# Nanobody changes against a putative pterin-4-alpha-carbinolamine dehydratase

The target is a putative bacterial pterin-4-alpha-carbinolamine dehydratase.

Target sequence: MNLMELASKKCIPCSTDATPMAREEAEKLVRALNGWSPAEFNGILKLQKDFIFKNFKEAIAFTNKVADIAEAEGHHPNIRIHKWNHVEIENFTHKINGLSENDFILAAKIDSITRSESTNTSE

Starting nanobody, numbered sequentially along the chain: EVQLVESGGGLVQAGGSLRLFCAASGFTVSDYNMAWLRQAPGKRREWVALILPIGITLYADSVKDRFTISRDNAKNTVSLQMNSLKPEDTAIYFCARVEPDGSLLWGQGTQVTVSS

Predicted complex (target, then binder):
């Protein structure tokens, strides 16, 4: 599975029977992404990436685009703006206290923001 | 009732340009992730370009900066502008609607042939 294949999917609510993804599976999927890391915090495996921008306004603009994606998907990351020009994104699925495919779909869509060179939507 | 119809394919010399069109019926293109994929003879189908409902676009590395995906919501169409074409771009090009589970609904395709 590659970045475009992940980004093409839509986040789907997890079933009540879903279990968190194992680290080995998460590390396999992370190969489709750029610069994301699976990391464990308080026993919960999460997916993290820190983005660095030219200035604070660009960090905010990126954050707003992340918010648009998250609202459209119904799946929301933790977002931390720090060091004035950094945005840390942290994905996990609360319902299962761990990672689901949704966290990787969201990460792929977020990665597409920084790979895009267009500042205008074509219509 | 849901249909995708590709057009605009043809024969073009290397370095040339071509614009593909995808007419959609039975749904609104801006509500879905829409894509162009291509398949050369004897090769696997590959992703070319993707446009999200919010307007963010993504391209395969091999076509980045040469191809542009866009949509016209008034005509309910998706387009692919292809510039600086190369012989390796020769393929059948498919417009696709991406289902929420990642499966594809696609049309019959349009042939693009790039001669050297």
């Amino acid at each position: 599975m590659n970045l475009m294949e992940l980004a093409s999917k839509k986040c789907i609510p997890c079933s009540t029977d879903a279990t968190p993804m194992a680290r080995e599976e998460a590390e396999k999927l992370v190969r489709a992404l750029n610069g994301w890391s699976p990391a464990e915090f308080n026993g919960i495996l999460k997916l993290q990436k820190d983005f660095i921008f030219k200035n604070f306004k660009e960090a905010i603009a990126f954050t707003n685009k992340v918010a648009d994606i998250a609202e459209a998907e119904g799946h929301h990351p933790n977002i931390r703006i720090h060091k004035w020009n950094h945005v840390e994104i942290e994905n996990f699925t609360h319902k299962i206290n761990g990672l689901s495919e949704n966290d990787f779909i969201l990460a792929a869509k977020i990665d597409s923001i920084t790979r895009s060179e267009s500042t205008n939507t074509s219509e | 009732e849901v249909q995708l119809v590709e057009s605009g394919g043809g024969l073009v010399q290397a370095g040339g340009s071509l614009r593909l069109f995808c007419a959609a019926s039975g749904f609104t293109v801006s509500d879905y992730n829409m894509a162009w994929l291509r398949q050369a003879p004897g090769k696997r189908r590959e992703w070319v370009a993707l446009i999200l409902p919010i307007g963010i676009t993504l391209y395969a590395d091999s076509v980045k900066d040469r191809f542009t995906i866009s949509r016209d919501n008034a005509k309910n169409t998706v387009s692919l502008q292809m510039n600086s074409l190369k012989p390796e771009d020769t393929a059948i090009y498919f417009c696709a609607r991406v289902e929420p589970d990642g499966s594809l609904l696609w049309g019959q395709g349009t042939q693009v042939t790039v001669s050297s």

Every structure and outcome here is a computational prediction, with no experiment to confirm it.

## Glycine 102 to asparagine

Q: The binder's Gly102, in CDR3, only grazes target Lys9. True or false: relative to the starting design, asparagine here is predicted to favor binding.

A: True, and this becomes the reference. Asn102 packs against target Lys9 and hydrogen-bonds to the Lys10 backbone, while binder Pro100 loses its contacts with Lys10. The small amide probably anchors this target loop better.

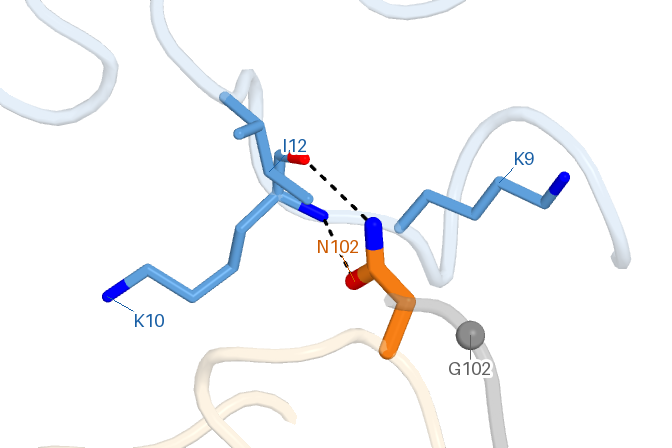
Glycine 102 to asparagine near target Lys9, Lys10 and Ile12, with the old side chain gray, the new one orange and target residues blue. Throughout, dashed lines are the polar contacts of just the one model drawn; only those that persist from model to model count as bonds in the text.

## Asparagine 102 to glutamine

Q: Binder Asn102 holds target Lys9 and the Lys10 backbone. Is the nanobody a worse predicted binder with glutamine here?

A: Yes, far worse, and no reliable pose emerges. The extra methylene may carry the amide past its backbone partner.

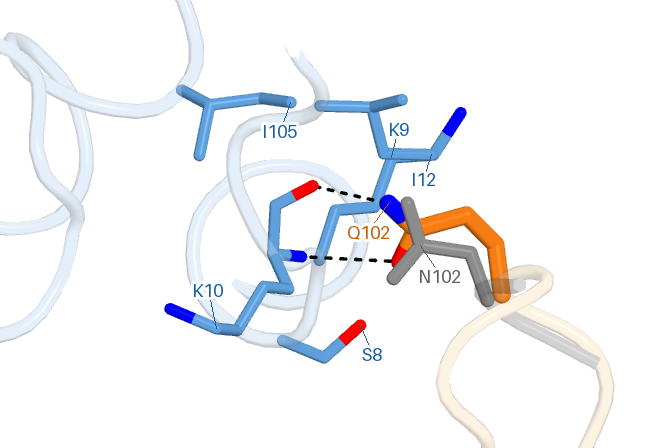
Asparagine 102 to glutamine near target Ser8, Lys9 and Lys10.

## Isoleucine 56 to methionine and tyrosine 59 to threonine

Q: In the binder's CDR2, Ile56 packs against target Ile69, Ser112 and Ile113, while Tyr59 skims Met4 and Arg115. Do methionine and threonine bring about stronger predicted binding?

A: Yes, and both changes join the reference. Met56 meets target Ile69, Lys109 and Ser112, and the Thr59 backbone hydrogen-bonds to Arg115, though binder Val98 eases off target Ser8. Flexible methionine may fit this surface better, but this trial cannot separate the two changes.

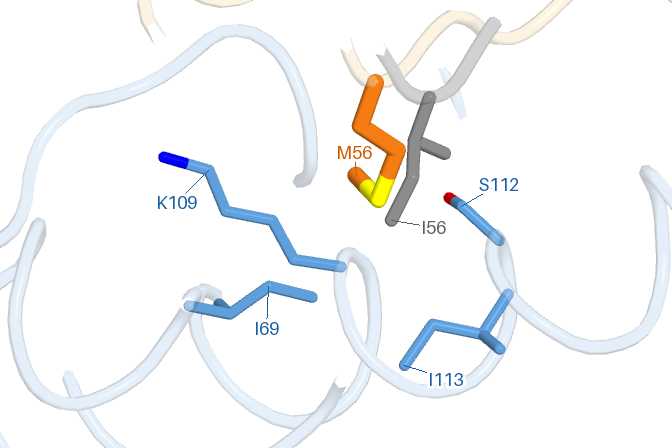
Isoleucine 56 to methionine near target Ile69, Lys109, Ser112 and Ile113.

## Leucine 58 to isoleucine

Q: Binder Leu58, in CDR2, rests on target Met4, Ser112 and Arg115. Is the isoleucine variant predicted to be a stronger or weaker binder than the reference?

A: A stronger one, and it becomes the reference. Ile58 keeps target Met4 and Ser112 but leaves Arg115, and binder Met56 leaves Lys109. These losses do not explain the gain; the branched shape may simply sit better.

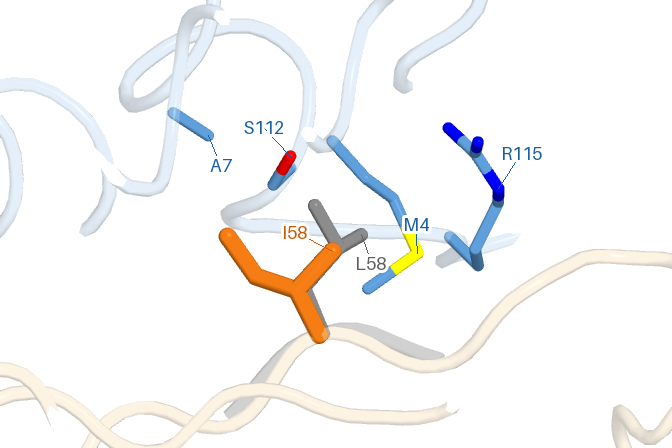
Leucine 58 to isoleucine near target Met4, Ser112 and Arg115.

## Methionine 56 to isoleucine

Q: Binder Met56 now spans target Ile69, Ser112 and Ile113. Would restoring isoleucine improve the reference's predicted binding?

A: No, it is a large setback. Ile56 retains only target Ile69, suggesting that methionine's reach matters, at least with Ile58 and Thr59 present.

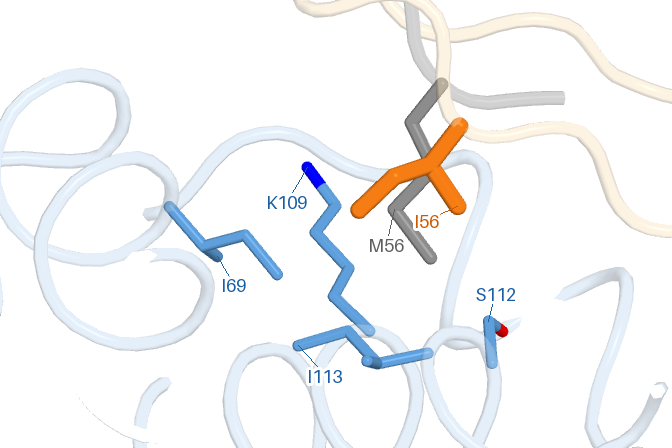
Methionine 56 to isoleucine near target Ile69, Ser112 and Ile113.

## Valine 98 to tyrosine

Q: Binder Val98, in CDR3, lightly brushes target Ser8. Does tyrosine give better predicted affinity than the reference has?

A: No, much poorer affinity. Tyr98 packs against and hydrogen-bonds to Ser8, but the binder's framework Trp47 loses its own contact with that serine. The bulky ring probably disturbs the surrounding fit.

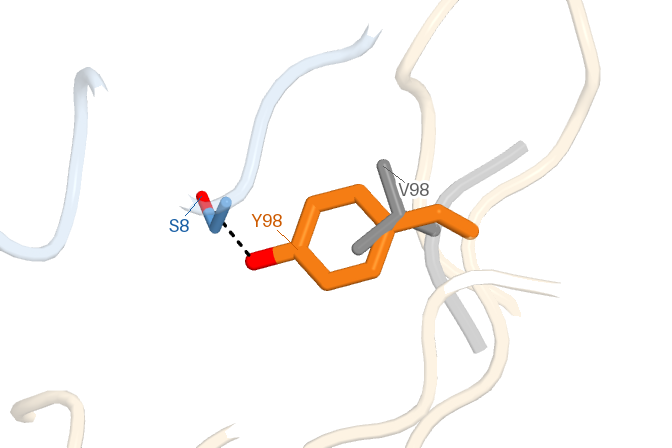
Valine 98 to tyrosine beside target Ser8.

## Leucine 50 to glutamine

Q: Binder Leu50, in CDR2, lies against target Ala7 and Ser8. True or false: glutamine here is expected to favor binding.

A: False; it strongly disfavors it. Gln50 hydrogen-bonds to the target's Met4 backbone and touches Met4 and Ser8, but loses Ala7. That bond probably cannot repay burying a polar amide in place of leucine.

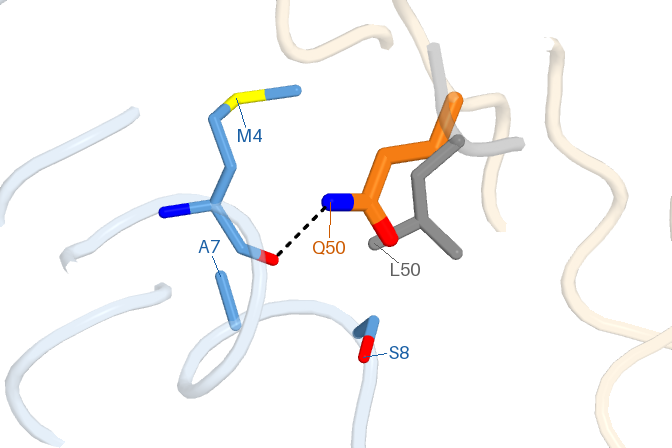
Leucine 50 to glutamine near target Met4, Ala7 and Ser8.

## Leucine 52 to alanine and isoleucine 54 to leucine

Q: In the binder's CDR2, Leu52 contacts target Lys109 and Ile54 contacts Ile69. Is predicted binding worse with alanine and leucine, respectively?

A: Yes, much worse, with no dependable pose. Shrinking one nonpolar side chain and reshaping another may undo the loop's packing, though either change could be responsible.

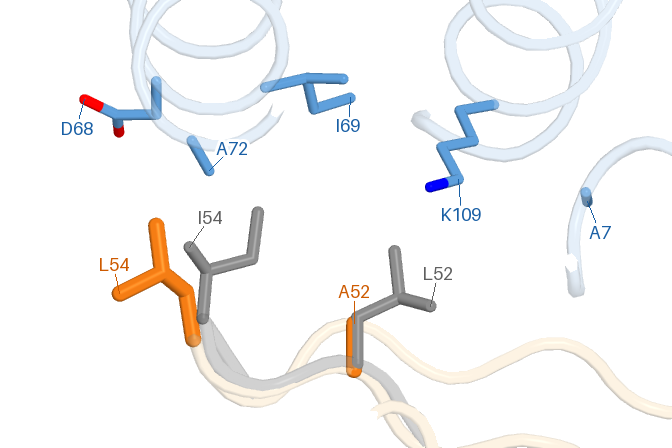
Leucine 52 to alanine and isoleucine 54 to leucine, overlaid on the earlier pose near target Ile69 and Lys109.

## Asparagine 102 to glycine

Q: Binder Asn102 still engages target Lys9 and Lys10. Does returning to glycine strengthen predicted binding?

A: No, binding weakens. Gly102 makes only faint contact with Lys9 and loses the Lys10 hydrogen bond, supporting a role for the asparagine side chain.

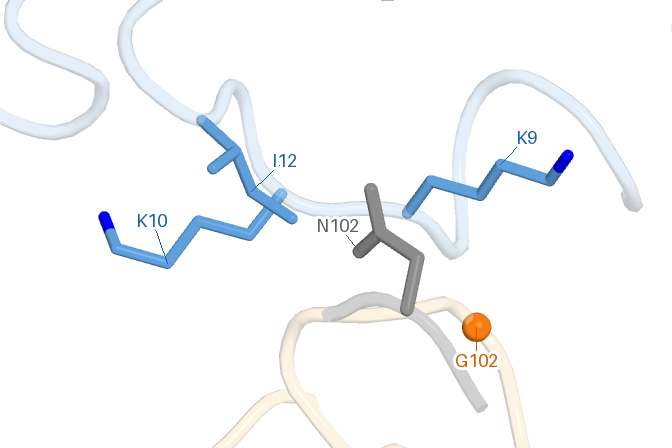
Asparagine 102 to glycine near target Lys9, Lys10 and Ile12.

## Leucine 52 to valine and threonine 59 to isoleucine

Q: Binder Leu52 leans on target Lys109, while Thr59 now just grazes Met4. Do valine and isoleucine, respectively, make a stronger or weaker predicted binder?

A: A much weaker one. Val52 scarcely reaches target Lys109, which binder Met56 picks up, and Ile59 remains marginal at Met4. Valine may be too short, but neither change is tested alone.

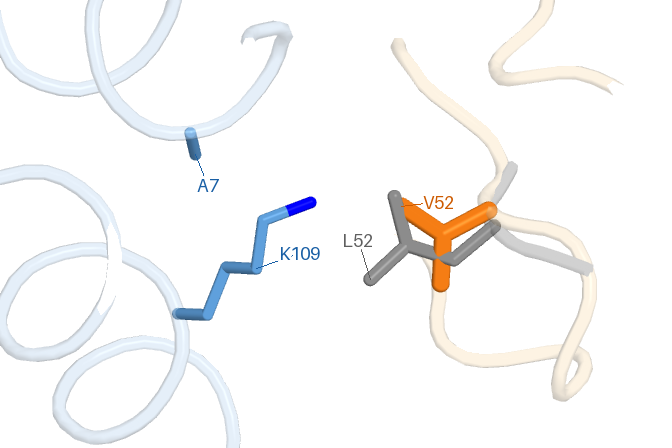
Leucine 52 to valine near target Ala7 and Lys109.

## Asparagine 33 to glutamine and asparagine 102 to leucine

Q: Binder Asn33, in CDR1, hydrogen-bonds to the target's Ser8 backbone, and Asn102 to that of Lys10. Would glutamine at 33 with leucine at 102 improve predicted binding?

A: No, it is a severe setback, leaving the pose uncertain. Glutamine lengthens one amide and leucine removes the other, so both backbone anchors may be lost.

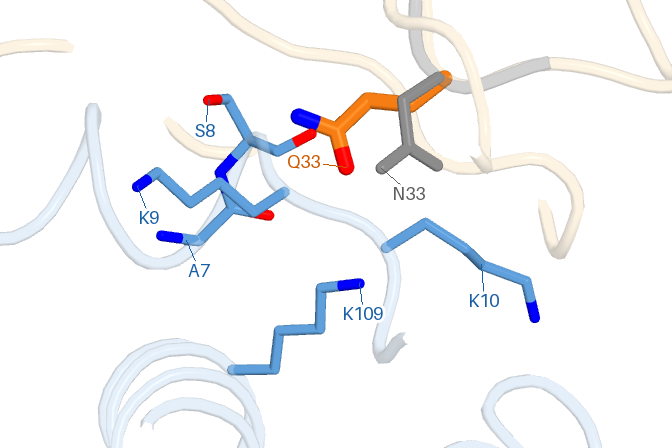
Asparagine 33 to glutamine, overlaid on the earlier pose near target Ser8, Lys9 and Lys10.

## Proline 53 to threonine

Q: Binder Pro53, in CDR2, has no lasting contact with the target. Does threonine give better predicted affinity?

A: Yes, better affinity, and this becomes the reference. Thr53 makes no lasting contact either, so contacts offer no explanation. Removing proline's backbone constraint might let the loop settle.

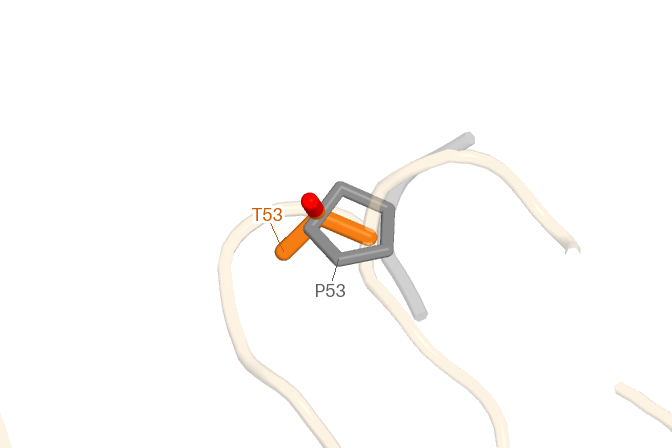
Proline 53 to threonine, with no target residue close enough to draw.

## Threonine 59 to serine

Q: Binder Thr59 skims target Met4. True or false: serine here is predicted to favor binding.

A: False; binding is about the same, so threonine stays. Ser59 touches Met4 just as lightly, suggesting that threonine's methyl group contributes little.

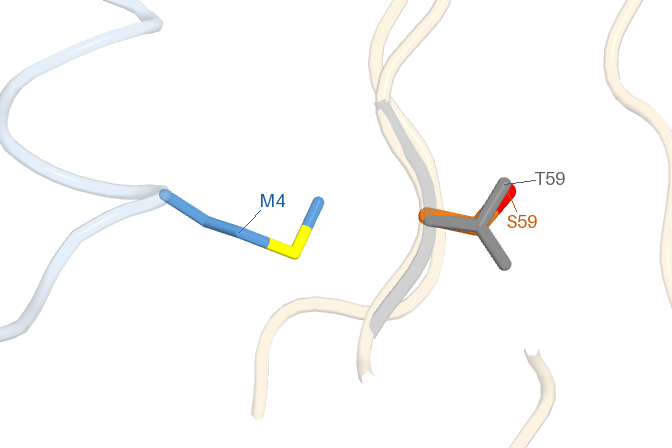
Threonine 59 to serine beside target Met4.

## Isoleucine 54 to lysine

Q: Binder Ile54 packs against target Ile69. Is the nanobody a worse predicted binder with lysine here?

A: Yes, it binds worse. Lys54 contacts target Ala72 instead. The binder's framework gains a salt bridge from Asp61 to target Arg115 and a hydrogen bond from Lys64 to the Arg115 backbone, but these apparently cannot replace the hydrophobic pairing.

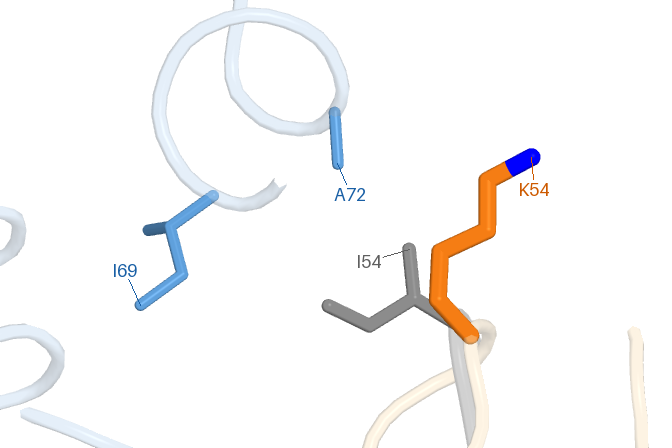
Isoleucine 54 to lysine near target Ile69 and Ala72.

## Leucine 52 to phenylalanine

Q: Binder Leu52 rests against target Lys109. Does phenylalanine bring about stronger predicted binding?

A: No, binding weakens sharply. Phe52 touches target Ala7 and Lys109, and binder Asp61 gains a salt bridge to target Arg115, but the pose shifts. The ring is probably too large for the original fit.

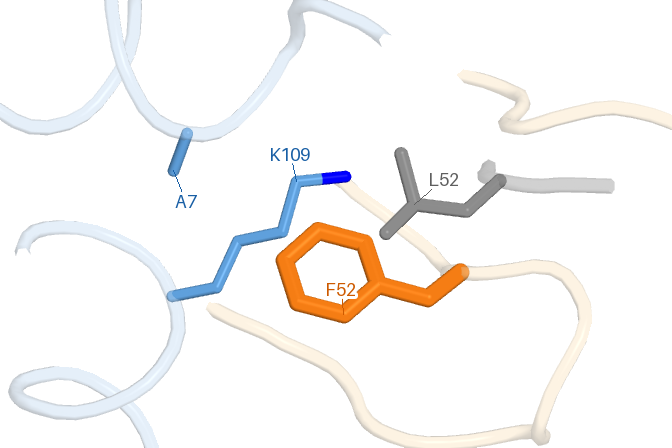
Leucine 52 to phenylalanine near target Ala7 and Lys109.

## Isoleucine 58 to histidine

Q: Binder Ile58 sits against target Met4 and Ser112. Is the histidine variant a stronger or weaker predicted binder than the reference?

A: A far weaker one. His58 touches the same residues, so contacts alone do not explain it. A flat, polar ring may suit the nonpolar Met4 poorly.

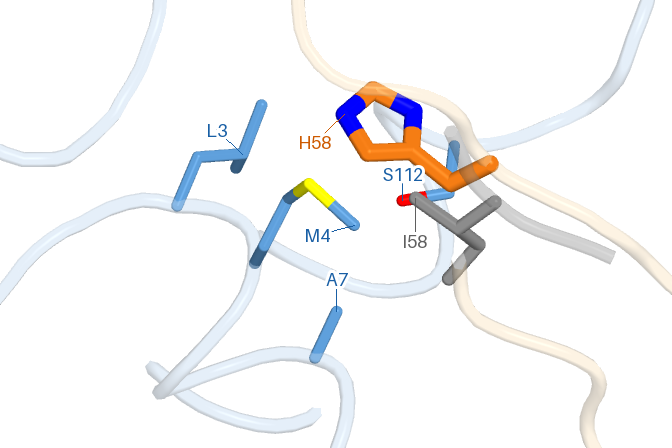
Isoleucine 58 to histidine near target Met4 and Ser112.

## Asparagine 33 to serine

Q: Binder Asn33 hydrogen-bonds to the target's Ser8 backbone. Would swapping in serine improve predicted binding?

A: No, it is a setback. Ser33 hardly reaches target Ser8, and binder Met56 trades target Ser112 for Lys109. Serine seems too short to keep the hydrogen bond.

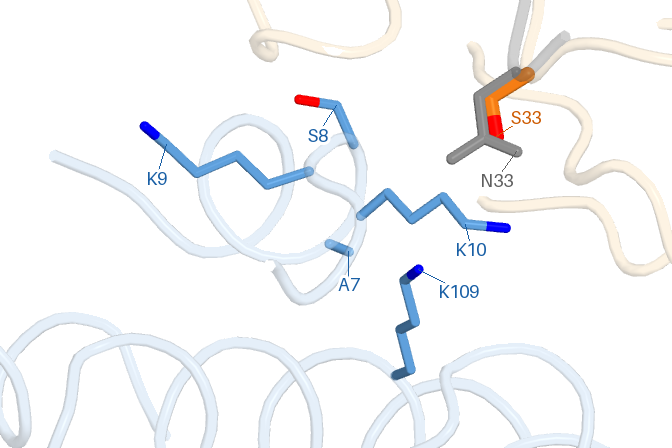
Asparagine 33 to serine near target Ala7, Ser8 and Lys9.

## Leucine 50 to phenylalanine and leucine 52 to phenylalanine

Q: Binder Leu50 covers target Ala7 and Ser8, and Leu52 meets Lys109. Does phenylalanine at both positions give better predicted affinity?

A: No, far poorer affinity, and no credible pose. Two rings probably crowd the interface, though Phe52 is already harmful alone, so the effect of Phe50 is unclear.

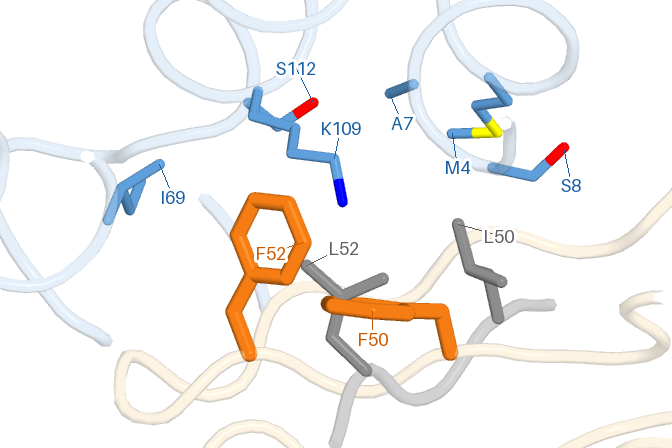
Leucines 50 and 52 to phenylalanine near target Ala7, Ser8 and Lys109.

## The best design and what the target wants

The best design carries Thr53, Met56, Ile58, Thr59 and Asn102. It is predicted to bind far better than the starting nanobody, with a confidently modelled interface.

Its sequence: EVQLVESGGGLVQAGGSLRLFCAASGFTVSDYNMAWLRQAPGKRREWVALILTIGMTITADSVKDRFTISRDNAKNTVSLQMNSLKPEDTAIYFCARVEPDNSLLWGQGTQVTVSS

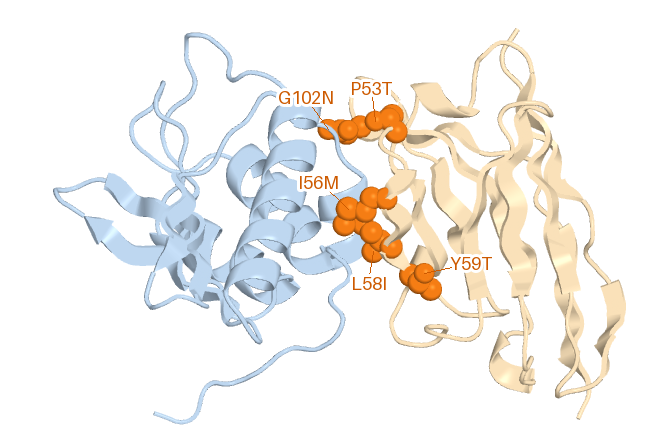
The final complex, with the target pale blue, the binder pale orange and side chains that differ from the start as orange spheres.

The predictions favor closely fitted nonpolar side chains against the target's helices. Binder Trp47 covers target Met4, Glu5 and Ser8, with Leu50 on Ala7 and Ser8 and a compact Val98 also at Ser8. Binder Leu52 meets target Lys109, Ile54 meets Ile69, the long Met56 spans Ile69, Ser112 and Ile113, and the branched Ile58 contacts Met4 and Ser112.

At the target's Ser8 and Lys10 backbone, the predictions favor asparagine at binder positions 33 and 102, whose length appears well matched to these hydrogen bonds. On the binder's periphery, threonine is preferred to proline at 53, and threonine or serine serves at 59.

They disfavor aromatic rings at binder positions 52 and 98, polar or charged replacements at 50, 54 and 58, and probably shorter side chains at 52. Extra hydrogen bonds or salt bridges do not rescue predicted binding in the variants that disturb this packing.